# Minibinder mutants against spermidine N(1)-acetyltransferase

Target, spermidine N(1)-acetyltransferase: MLRPDYPISTERLLLRPFRDDDLDALNSFQSRADVVRYLYWGPRSRAESAAALAKRVHSATLTEEGQFLAVAVELAETGQLIGDLNLEYLSAEHRQGEIGFVFHPDHHGKGLALEATCEVLRLGFEDLGLHRVIGRCDGRNTASASLMERLGMRQEARLRENEIVKGEWTDELVYAMLEDEWKAGASRRN

Starting binder: RNENGVDIRYYQFKSEEGLVELVIVDDEDGVYFFEFHNSIDSFIPYPDVTEEEFFEKIREKYPEFQ

Modelled complex:
């Protein structure tokens, strides 16, 4: 079981559960074609973002495999919602999870995504006790691949023309980190 | 309606295939119906139905929902 000790403060960020009044902020980036370019879904209407928000509001804990933890990311200085993170509990038997991340493009290039996603890895490895965490992205999504490399994840696969997404054959990159690699990196981050 | 001008109703139930979540969104432009099934971002919209028709479709798809 994972029940995060919210709120989680970092140098510049506050990580918290989603709440009902996050709708317009969430839609502000889910509706953007550039944000969703490499995702499985297209720009969202306000109603679609409301549905996505409802799912996230009810995804504040992990109690069994197959569930998602949804994490809202705020700038600590302003209270602005700038990011949307998740951790999927893939397997309780094998202690595996998967991270997902979407950040508002106006806040790219400042190390904020790295700062926030590192905390989600901490939740997965330290609080949920995961052995292995993966991340996947479209092969053209160099920003996501770079983030996972900067987190210390290792690329394990490039699946050439793995699936058709939005009418195109796409490659999939698979990154992973093991718990012992997380522990080794923790000494350097402290 | 809440302060955002949107009323959101949320339902969940267990099916043989896992957790099913239903979301009904009522805003100034209309009423919208969505189903999530074991996913954070993949949903099935149900366009052009009434609320009764939405629940009828869900009952046909999931015997567990009554």
């Amino acid at each position: 079981m994972l029940r995060p000790d919210y709120p989680i403060s970092t140098e510049r960020l506050l990580l918290r559960p989603f709440r009902d009044d996050d709708l317009d902020a969430l839609n502000s980036f889910q509706s953007r074609a550039d944000v969703v370019r490499y995702l499985y879904w297209g720009p969202r209407s306000r109603a679609e973002s409301a549905a996505a928000l409802a799912k996230r509001v009810h995804s504040a804990t992990l109690t069994e495999e197959g569930q998602f933890l949804a994490v809202a990311v705020e700038l600590a200085e302003t209270g602005q919602l700038i990011g949307d993170l998740n951790l999927e509990y893939l397997s309780a038997e094998h202690r595996q999870g998967e991270i997902g991340f979407v950040f508002h493009p106006d806040h790219h290039g400042k190390g904020l995504a790295l700062e926030a996603t590192c905390e989600v890895l901490r939740l997965g490895f330290e609080d949920l006790g995961l052995h292995r965490v993966i991340g996947r992205c479209d092969g053209r999504n160099t920003a996501s691949a770079s983030l996972m490399e900067r987190l210390g994840m290792r690329q394990e696969a490039r699946l050439r023309e793995n699936e058709i997404v939005k009418g195109e054959w796409t490659d999939e990159l698979v990154y992973a980190m093991l718990e012992d690699e997380w522990k080794a990196g923790a000494s350097r981050r402290n | 309606r809440n302060e955002n001008g949107v009323d959101i109703r949320y339902y969940q139930f267990k099916s043989e295939e896992g957790l099913v979540e239903l979301v009904i969104v009522d805003d100034e432009d209309g009423v919208y119906f969505f189903e999530f099934h074991n996913s954070i971002d993949s949903f099935i919209p149900y366009p052009d139905v009434t609320e009764e028709e939405f629940f009828e479709k869900i009952r046909e798809k999931y015997p567990e929902f009554q």

All structures and binding changes here came from a model's assessment of predicted interfaces, not from measurement.

## The binder's sheet and adjoining loop

The first mutant was E21D/I40L/F43Q. Binder Glu21 formed a salt bridge with target Lys55, while the loop residue Ile40 lay against target Lys55, Arg56 and Phe68, and Phe43 against target Glu48. In this binder, the mutations boosted predicted binding, and it became the working design. Asp21 kept the bridge, Leu40 also reached target Asn86, and Gln43 hydrogen-bonded to the Glu48 backbone. Both loop gains may have helped, though neither was tested alone.

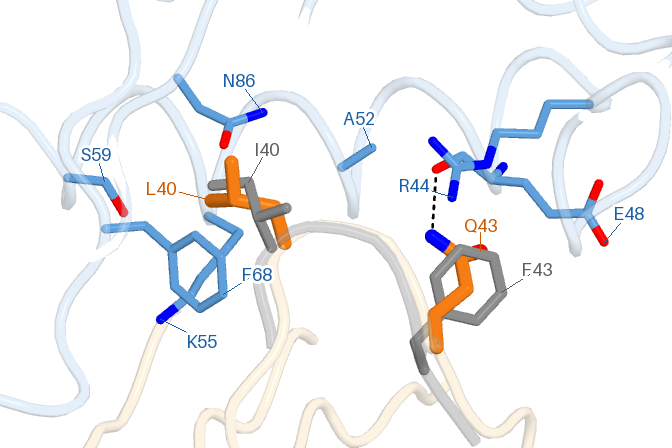
I40L and F43Q near target Glu48, Lys55, Phe68 and Asn86, with old side chains gray, new ones orange and target residues blue. Only one of the repeated predictions is pictured each time, with dashes for its possible hydrogen bonds; some don't hold up in repeat predictions, and the text doesn't count them.

In I8L/Y32W/N38D/S42A, binder Ile8 and Tyr32 had rested on target Ala50 and Ala47, respectively; Asn38 had grazed target Phe68, and Ser42 had hydrogen-bonded to target Tyr40. For the binder carrying these mutations, predicted association was disfavored relative to the working design. Ala42, lacking a hydroxyl, lost its bond, and binder Ser39 and Leu40 also lost hydrogen bonds, suggesting a looser loop.

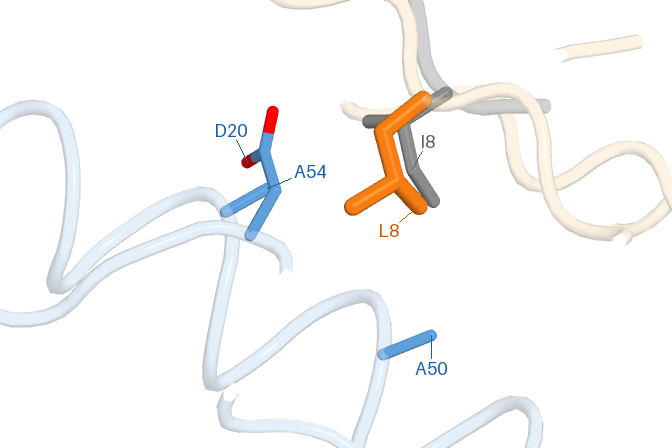
I8L beside target Asp20, Ala50 and Ala54.

V23T/F34E/D41P changed binder Val23, which covered target Ala51 and Ala54; Phe34, which covered target Ala47, Glu48 and Ala51; and Asp41, salt-bridged to target Arg44 and Arg56. The variant showed greatly reduced binding in the model. Thr23 retained only Ala51, Glu34 hardly reached it, and Pro41 made no lasting contact. Polar groups probably suited the alanine-rich helix poorly, and proline could not pair with the arginines.

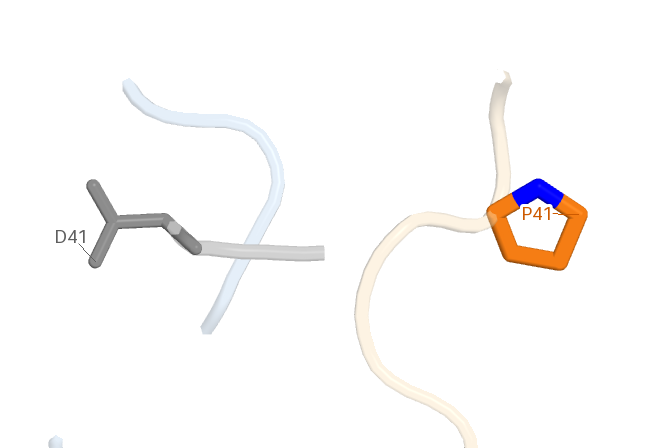
D41P, with the old binder laid onto the new pose and no target residue close enough to draw.

N2L/V23R/Q43R replaced binder Asn2, which brushed target Asp20, along with Val23 over the alanines and Gln43 at target Glu48. With these introduced, the predicted verdict was severe impairment. The model could not place the binder reliably, so contacts offered no explanation. A long, charged arginine may simply not have fitted the valine's space.

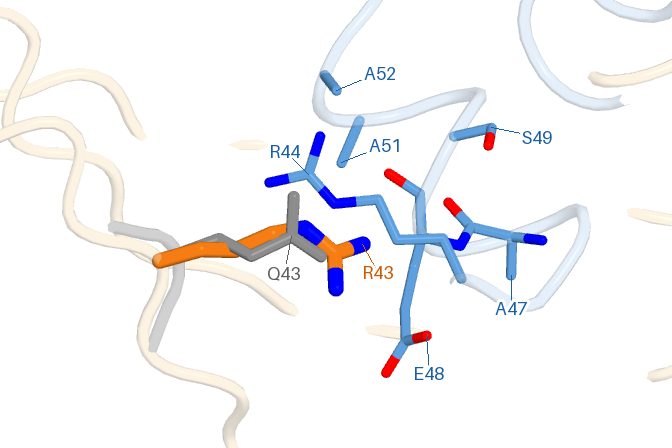
Q43R near target Arg44, Glu48 and Ala52, with the mutant laid onto the earlier design's pose.

D27I/F34K/Q43Y altered binder Asp27, at the fringe of target Ala47, together with Phe34 on the helix and Gln43 at target Glu48. It yielded a binder predicted to grip far less firmly than the working design. Ile27 settled against target Arg46 and Ala47, and Tyr43 hydrogen-bonded to Glu48, but Lys34 only skimmed Ala51. Either charge at position 34 had now given up the ring's broad coverage, a likely cost.

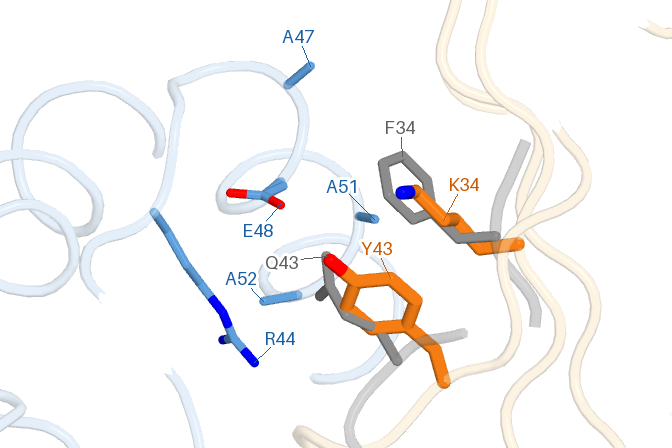
Q43Y and F34K near target Ala47, Glu48 and Ala51.

In N2S/V6A/V25Y/F36Y, binder Asn2 had brushed target Asp20 and Val6 had touched target Leu23. Val25 had covered target Ala47, Ala50 and Ala51, and Phe36 target Ala51, Ala52 and Lys55. Predicted affinity turned out lower. Ser2 and Ala6 made no stable contact, Tyr25 lost Ala51, and binder Asn4 lost its backbone bond to target Arg46. Tyr36 hydrogen-bonded to the helix backbone, apparently too little compensation.

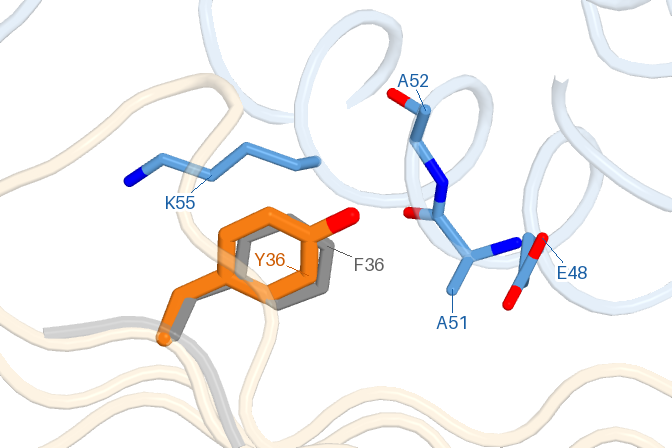
F36Y beside target Ala51, Ala52 and Lys55.

## Around the target's Arg44, Lys55 and Arg56

N2R/D21E/F36M/D41K changed binder Asn2 near target Asp20, Asp21 and Phe36 at target Lys55, and Asp41 at the two arginines. In this binder, the mutations reduced predicted binding. Glu21 preserved its salt bridge, but Met36 lost target Ala52. Lys41 gave up both arginine bridges and sat near target Arg136, so the charge reversal plausibly traded attraction for repulsion.

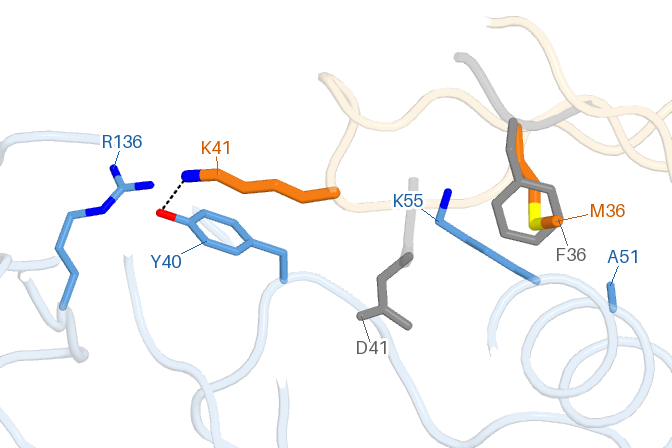
D41K and F36M near target Tyr40, Ala51, Lys55 and Arg136, with the old binder laid onto the new pose.

V23L/L40Q/Q43W replaced binder Val23 over target Ala51 and Ala54, Leu40 among target Lys55, Arg56, Phe68 and Asn86, and Gln43 at target Glu48. For this mutant, modelled association was strongly disfavored relative to the working design. Leu23 lost Ala54, and Gln40 left the leucine's site, touching only target Tyr40. Trp43 spread over target Trp41, Arg44 and Glu48, but probably could not make up for a lost hydrophobic anchor.

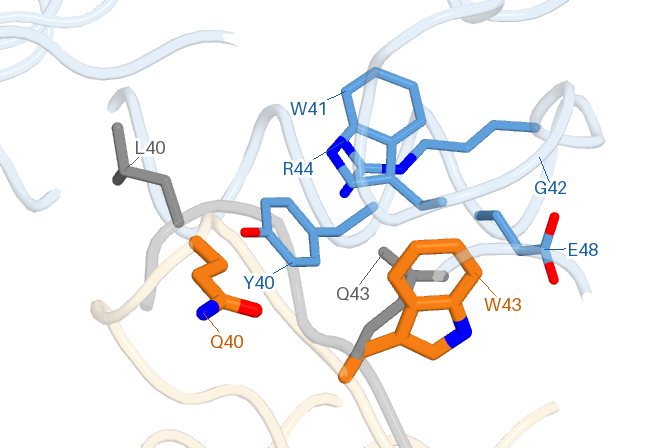
L40Q and Q43W near target Tyr40, Trp41, Arg44 and Glu48, with the old binder laid onto the new pose.

I8L/D41G/S42N altered binder Ile8 on target Ala50, Asp41 at the arginines, and Ser42, hydrogen-bonded to target Tyr40. The variant showed weaker computed binding. Leu8 kept its contact, while Asn42 only grazed Tyr40. Gly41 retained a backbone bond to Arg44 but no salt bridges. Together with the proline and lysine mutants, this suggested that the carboxylate itself mattered.

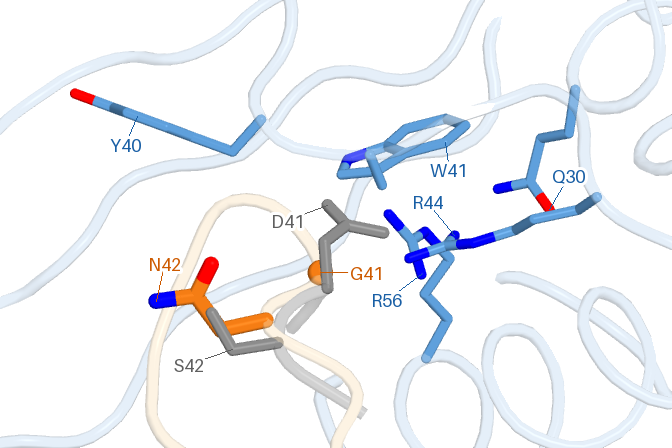
D41G and S42N near target Tyr40, Trp41, Arg44 and Arg56.

## The first strand and the target's His58

In Y10L/K14Q/F36V, binder Tyr10 had lain against target Ala54 and His58, Lys14 had just reached target Glu64, and Phe36 had spanned target Ala51, Ala52 and Lys55. With these mutations introduced, the predicted verdict was impairment. Leu10 kept both partners, but Gln14 had none and Val36 reached only Lys55. Binder Asp21 also lost its salt bridge. Valine was probably too short to cover the helix.

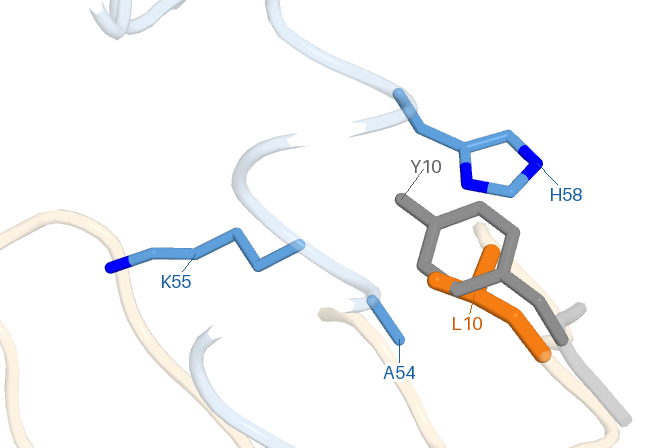
Y10L beside target Ala54, Lys55 and His58.

Y10E/Q12V/F36I/Q43W changed binder Tyr10 at target Ala54 and His58, Gln12 at the edge of target Lys55, Phe36 on the helix and Gln43 at target Glu48. It yielded a binder expected to grip much less firmly. Glu10 exchanged packing against His58 for a hydrogen bond, Val12 made no regular contact, Ile36 lost Ala52, and Trp43 lacked glutamine's backbone bond. These losses may have added up.

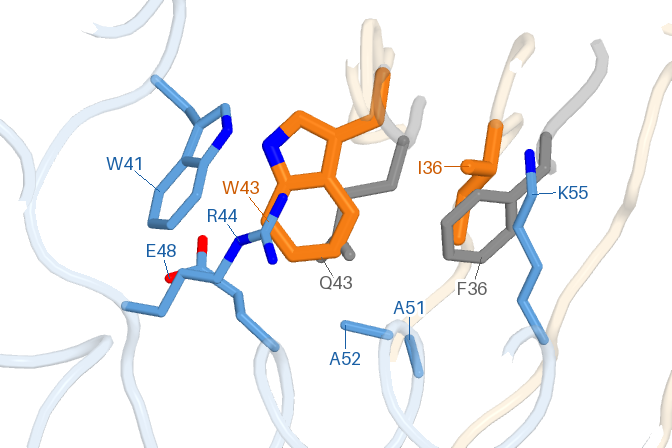
Q43W and F36I near target Arg44, Glu48, Ala51 and Lys55.

Y10W/D21T/D27P replaced binder Tyr10 at target Ala54 and His58, Asp21 at target Lys55, and Asp27 beside target Ala47. Predicted affinity turned out far lower. Trp10 hydrogen-bonded to His58 but left Ala54, and neutral Thr21 could not form the salt bridge. Pro27 touched Ala47, though a proline, lacking a backbone NH, may have disturbed its strand.

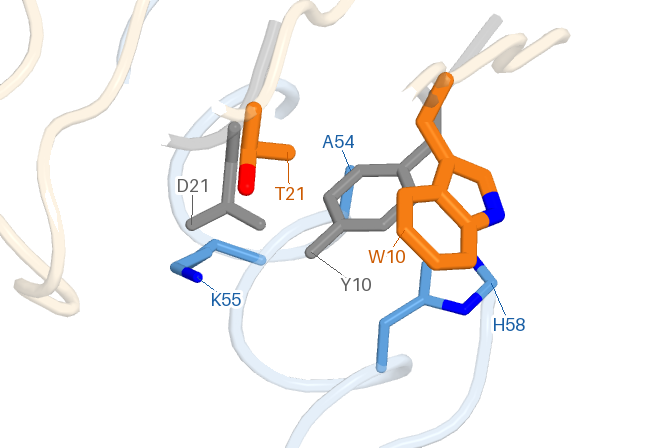
Y10W and D21T beside target Ala54, Lys55 and His58.

In Y10F/Q12R/Y32H/S39G, binder Tyr10 had contacted target Ala54 and His58, Gln12 had skimmed target Lys55, Tyr32 had rested on target Ala47, and Ser39 had hydrogen-bonded to target Tyr40. In this binder, the mutations boosted predicted binding, and it became the working design. Phe10 and His32 kept the old contacts. Arg12 lay against His58 and bonded to its backbone, despite the like charge of nearby Lys55.

Binder His37 gained a backbone bond to Lys55, and Asn38 settled against target Gly66 and Phe68, perhaps helped by glycine's flexibility. These gains apparently outweighed lost hydrogen bonds to target Tyr40 and Arg44, though no single mutation could be credited.

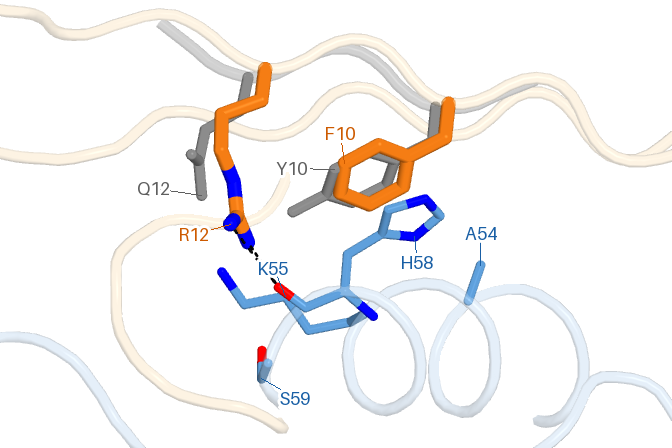
Y10F and Q12R near target Ala54, Lys55, His58 and Ser59.

## The helix face and its margins

F10P/V25L/F36W altered binder Phe10 at target Ala54 and His58, and Val25 and Phe36 over the helix alanines. For the binder carrying them, predicted association was heavily disfavored relative to the working design. Pro10 lost its partners, Leu25 kept only Ala50, and Trp36 lost Ala52. Binder Ile8, Arg12 and Lys14 also lost interactions, suggesting that proline had distorted the first strand.

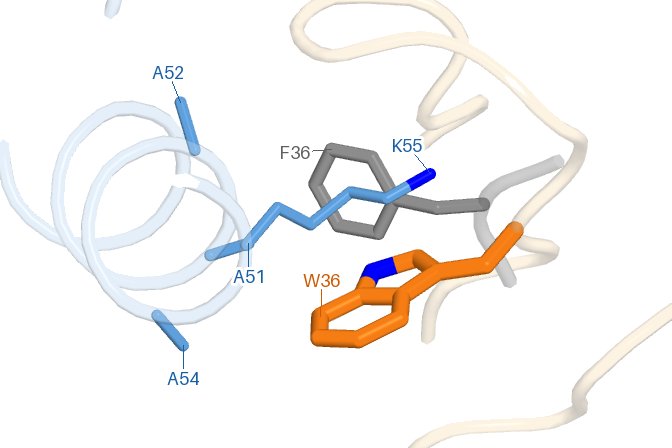
F36W beside target Ala51, Ala52, Ala54 and Lys55.

L19F/D21T/F34W changed binder Leu19, which had no consistent target contact, Asp21 at target Lys55, and Phe34 over target Ala47, Glu48 and Ala51. The variant showed reduced binding in the model. Phe19 reached target Glu64 and Trp34 kept the old ring's partners. Thr21 touched Lys55 but again lacked the salt bridge, a plausible cause of the drop.

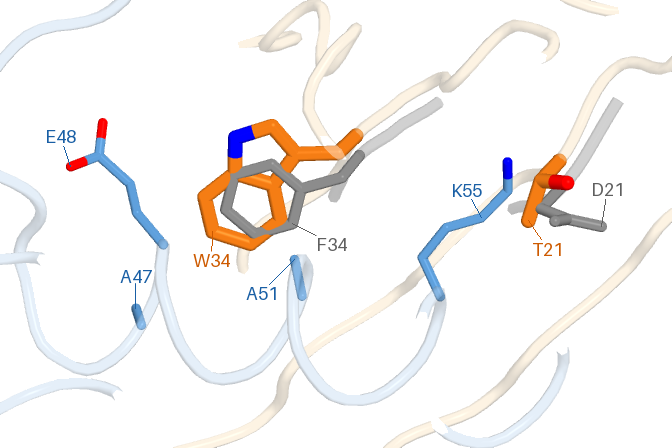
F34W and D21T near target Ala47, Glu48, Ala51 and Lys55.

D21E/G39S/Q43F restored three starting residues, replacing binder Asp21 at target Lys55, Gly39 near target Lys55 and Phe68, and Gln43 against target Glu48. With these introduced, the predicted verdict was impairment. The mutated positions kept their contacts, so these did not explain the result. However, binder Phe36 lost target Ala52, His37 lost its bond to Lys55, and Asn38 lost packing against target Gly66, hinting at a shifted loop.

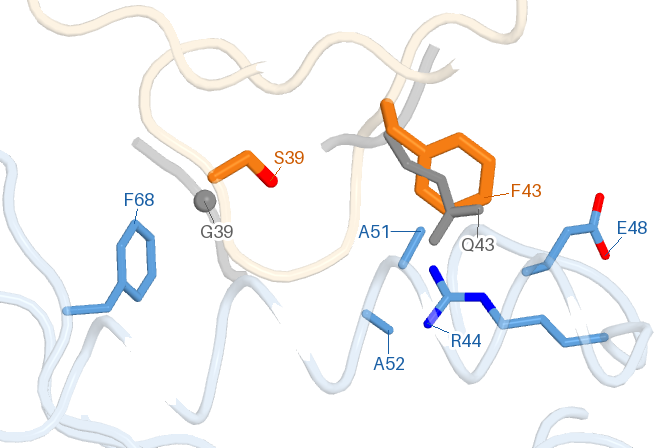
Q43F and G39S near target Arg44, Glu48, Ala52 and Phe68.

## What the target wants from a binder

The best design combined E21D/I40L/F43Q with Y10F/Q12R/Y32H/S39G. It was predicted to bind better than the start, with a confidently modelled interface.

Best design: RNENGVDIRFYRFKSEEGLVDLVIVDDEDGVHFFEFHNGLDSQIPYPDVTEEEFFEKIREKYPEFQ

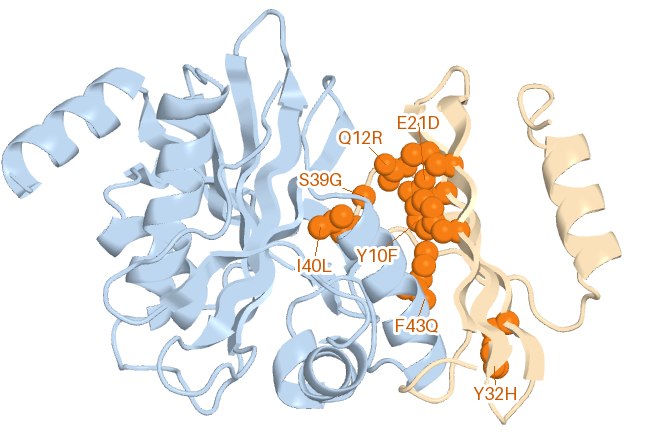
The whole final complex, with the target pale blue, the binder pale orange and side chains that differ from the start as orange spheres.

The predictions favored a nonpolar sheet over the target helix bearing Ala47, Ala50, Ala51 and Ala54, with compact valines at binder positions 23 and 25 and phenylalanines at 34 and 36. At target His58, they favored binder Phe10 with Arg12 alongside. They also favored acidic binder residues facing the target's positive charges: Asp21 at Lys55, and Asp41 at Arg44 and Arg56. In the binder's loop, the preferred combination was flexible Gly39, hydrophobic Leu40 near target Phe68, and polar Gln43 at target Glu48.

The predictions disfavored mutants with charges at binder positions 23 or 34, larger residues at 23 or 25, replacements for Phe36, prolines in the strands, glutamine at 40, aromatics or arginine at 43, or loss of either acid. Because every mutant combined several mutations, these preferences remained inferences about individual positions.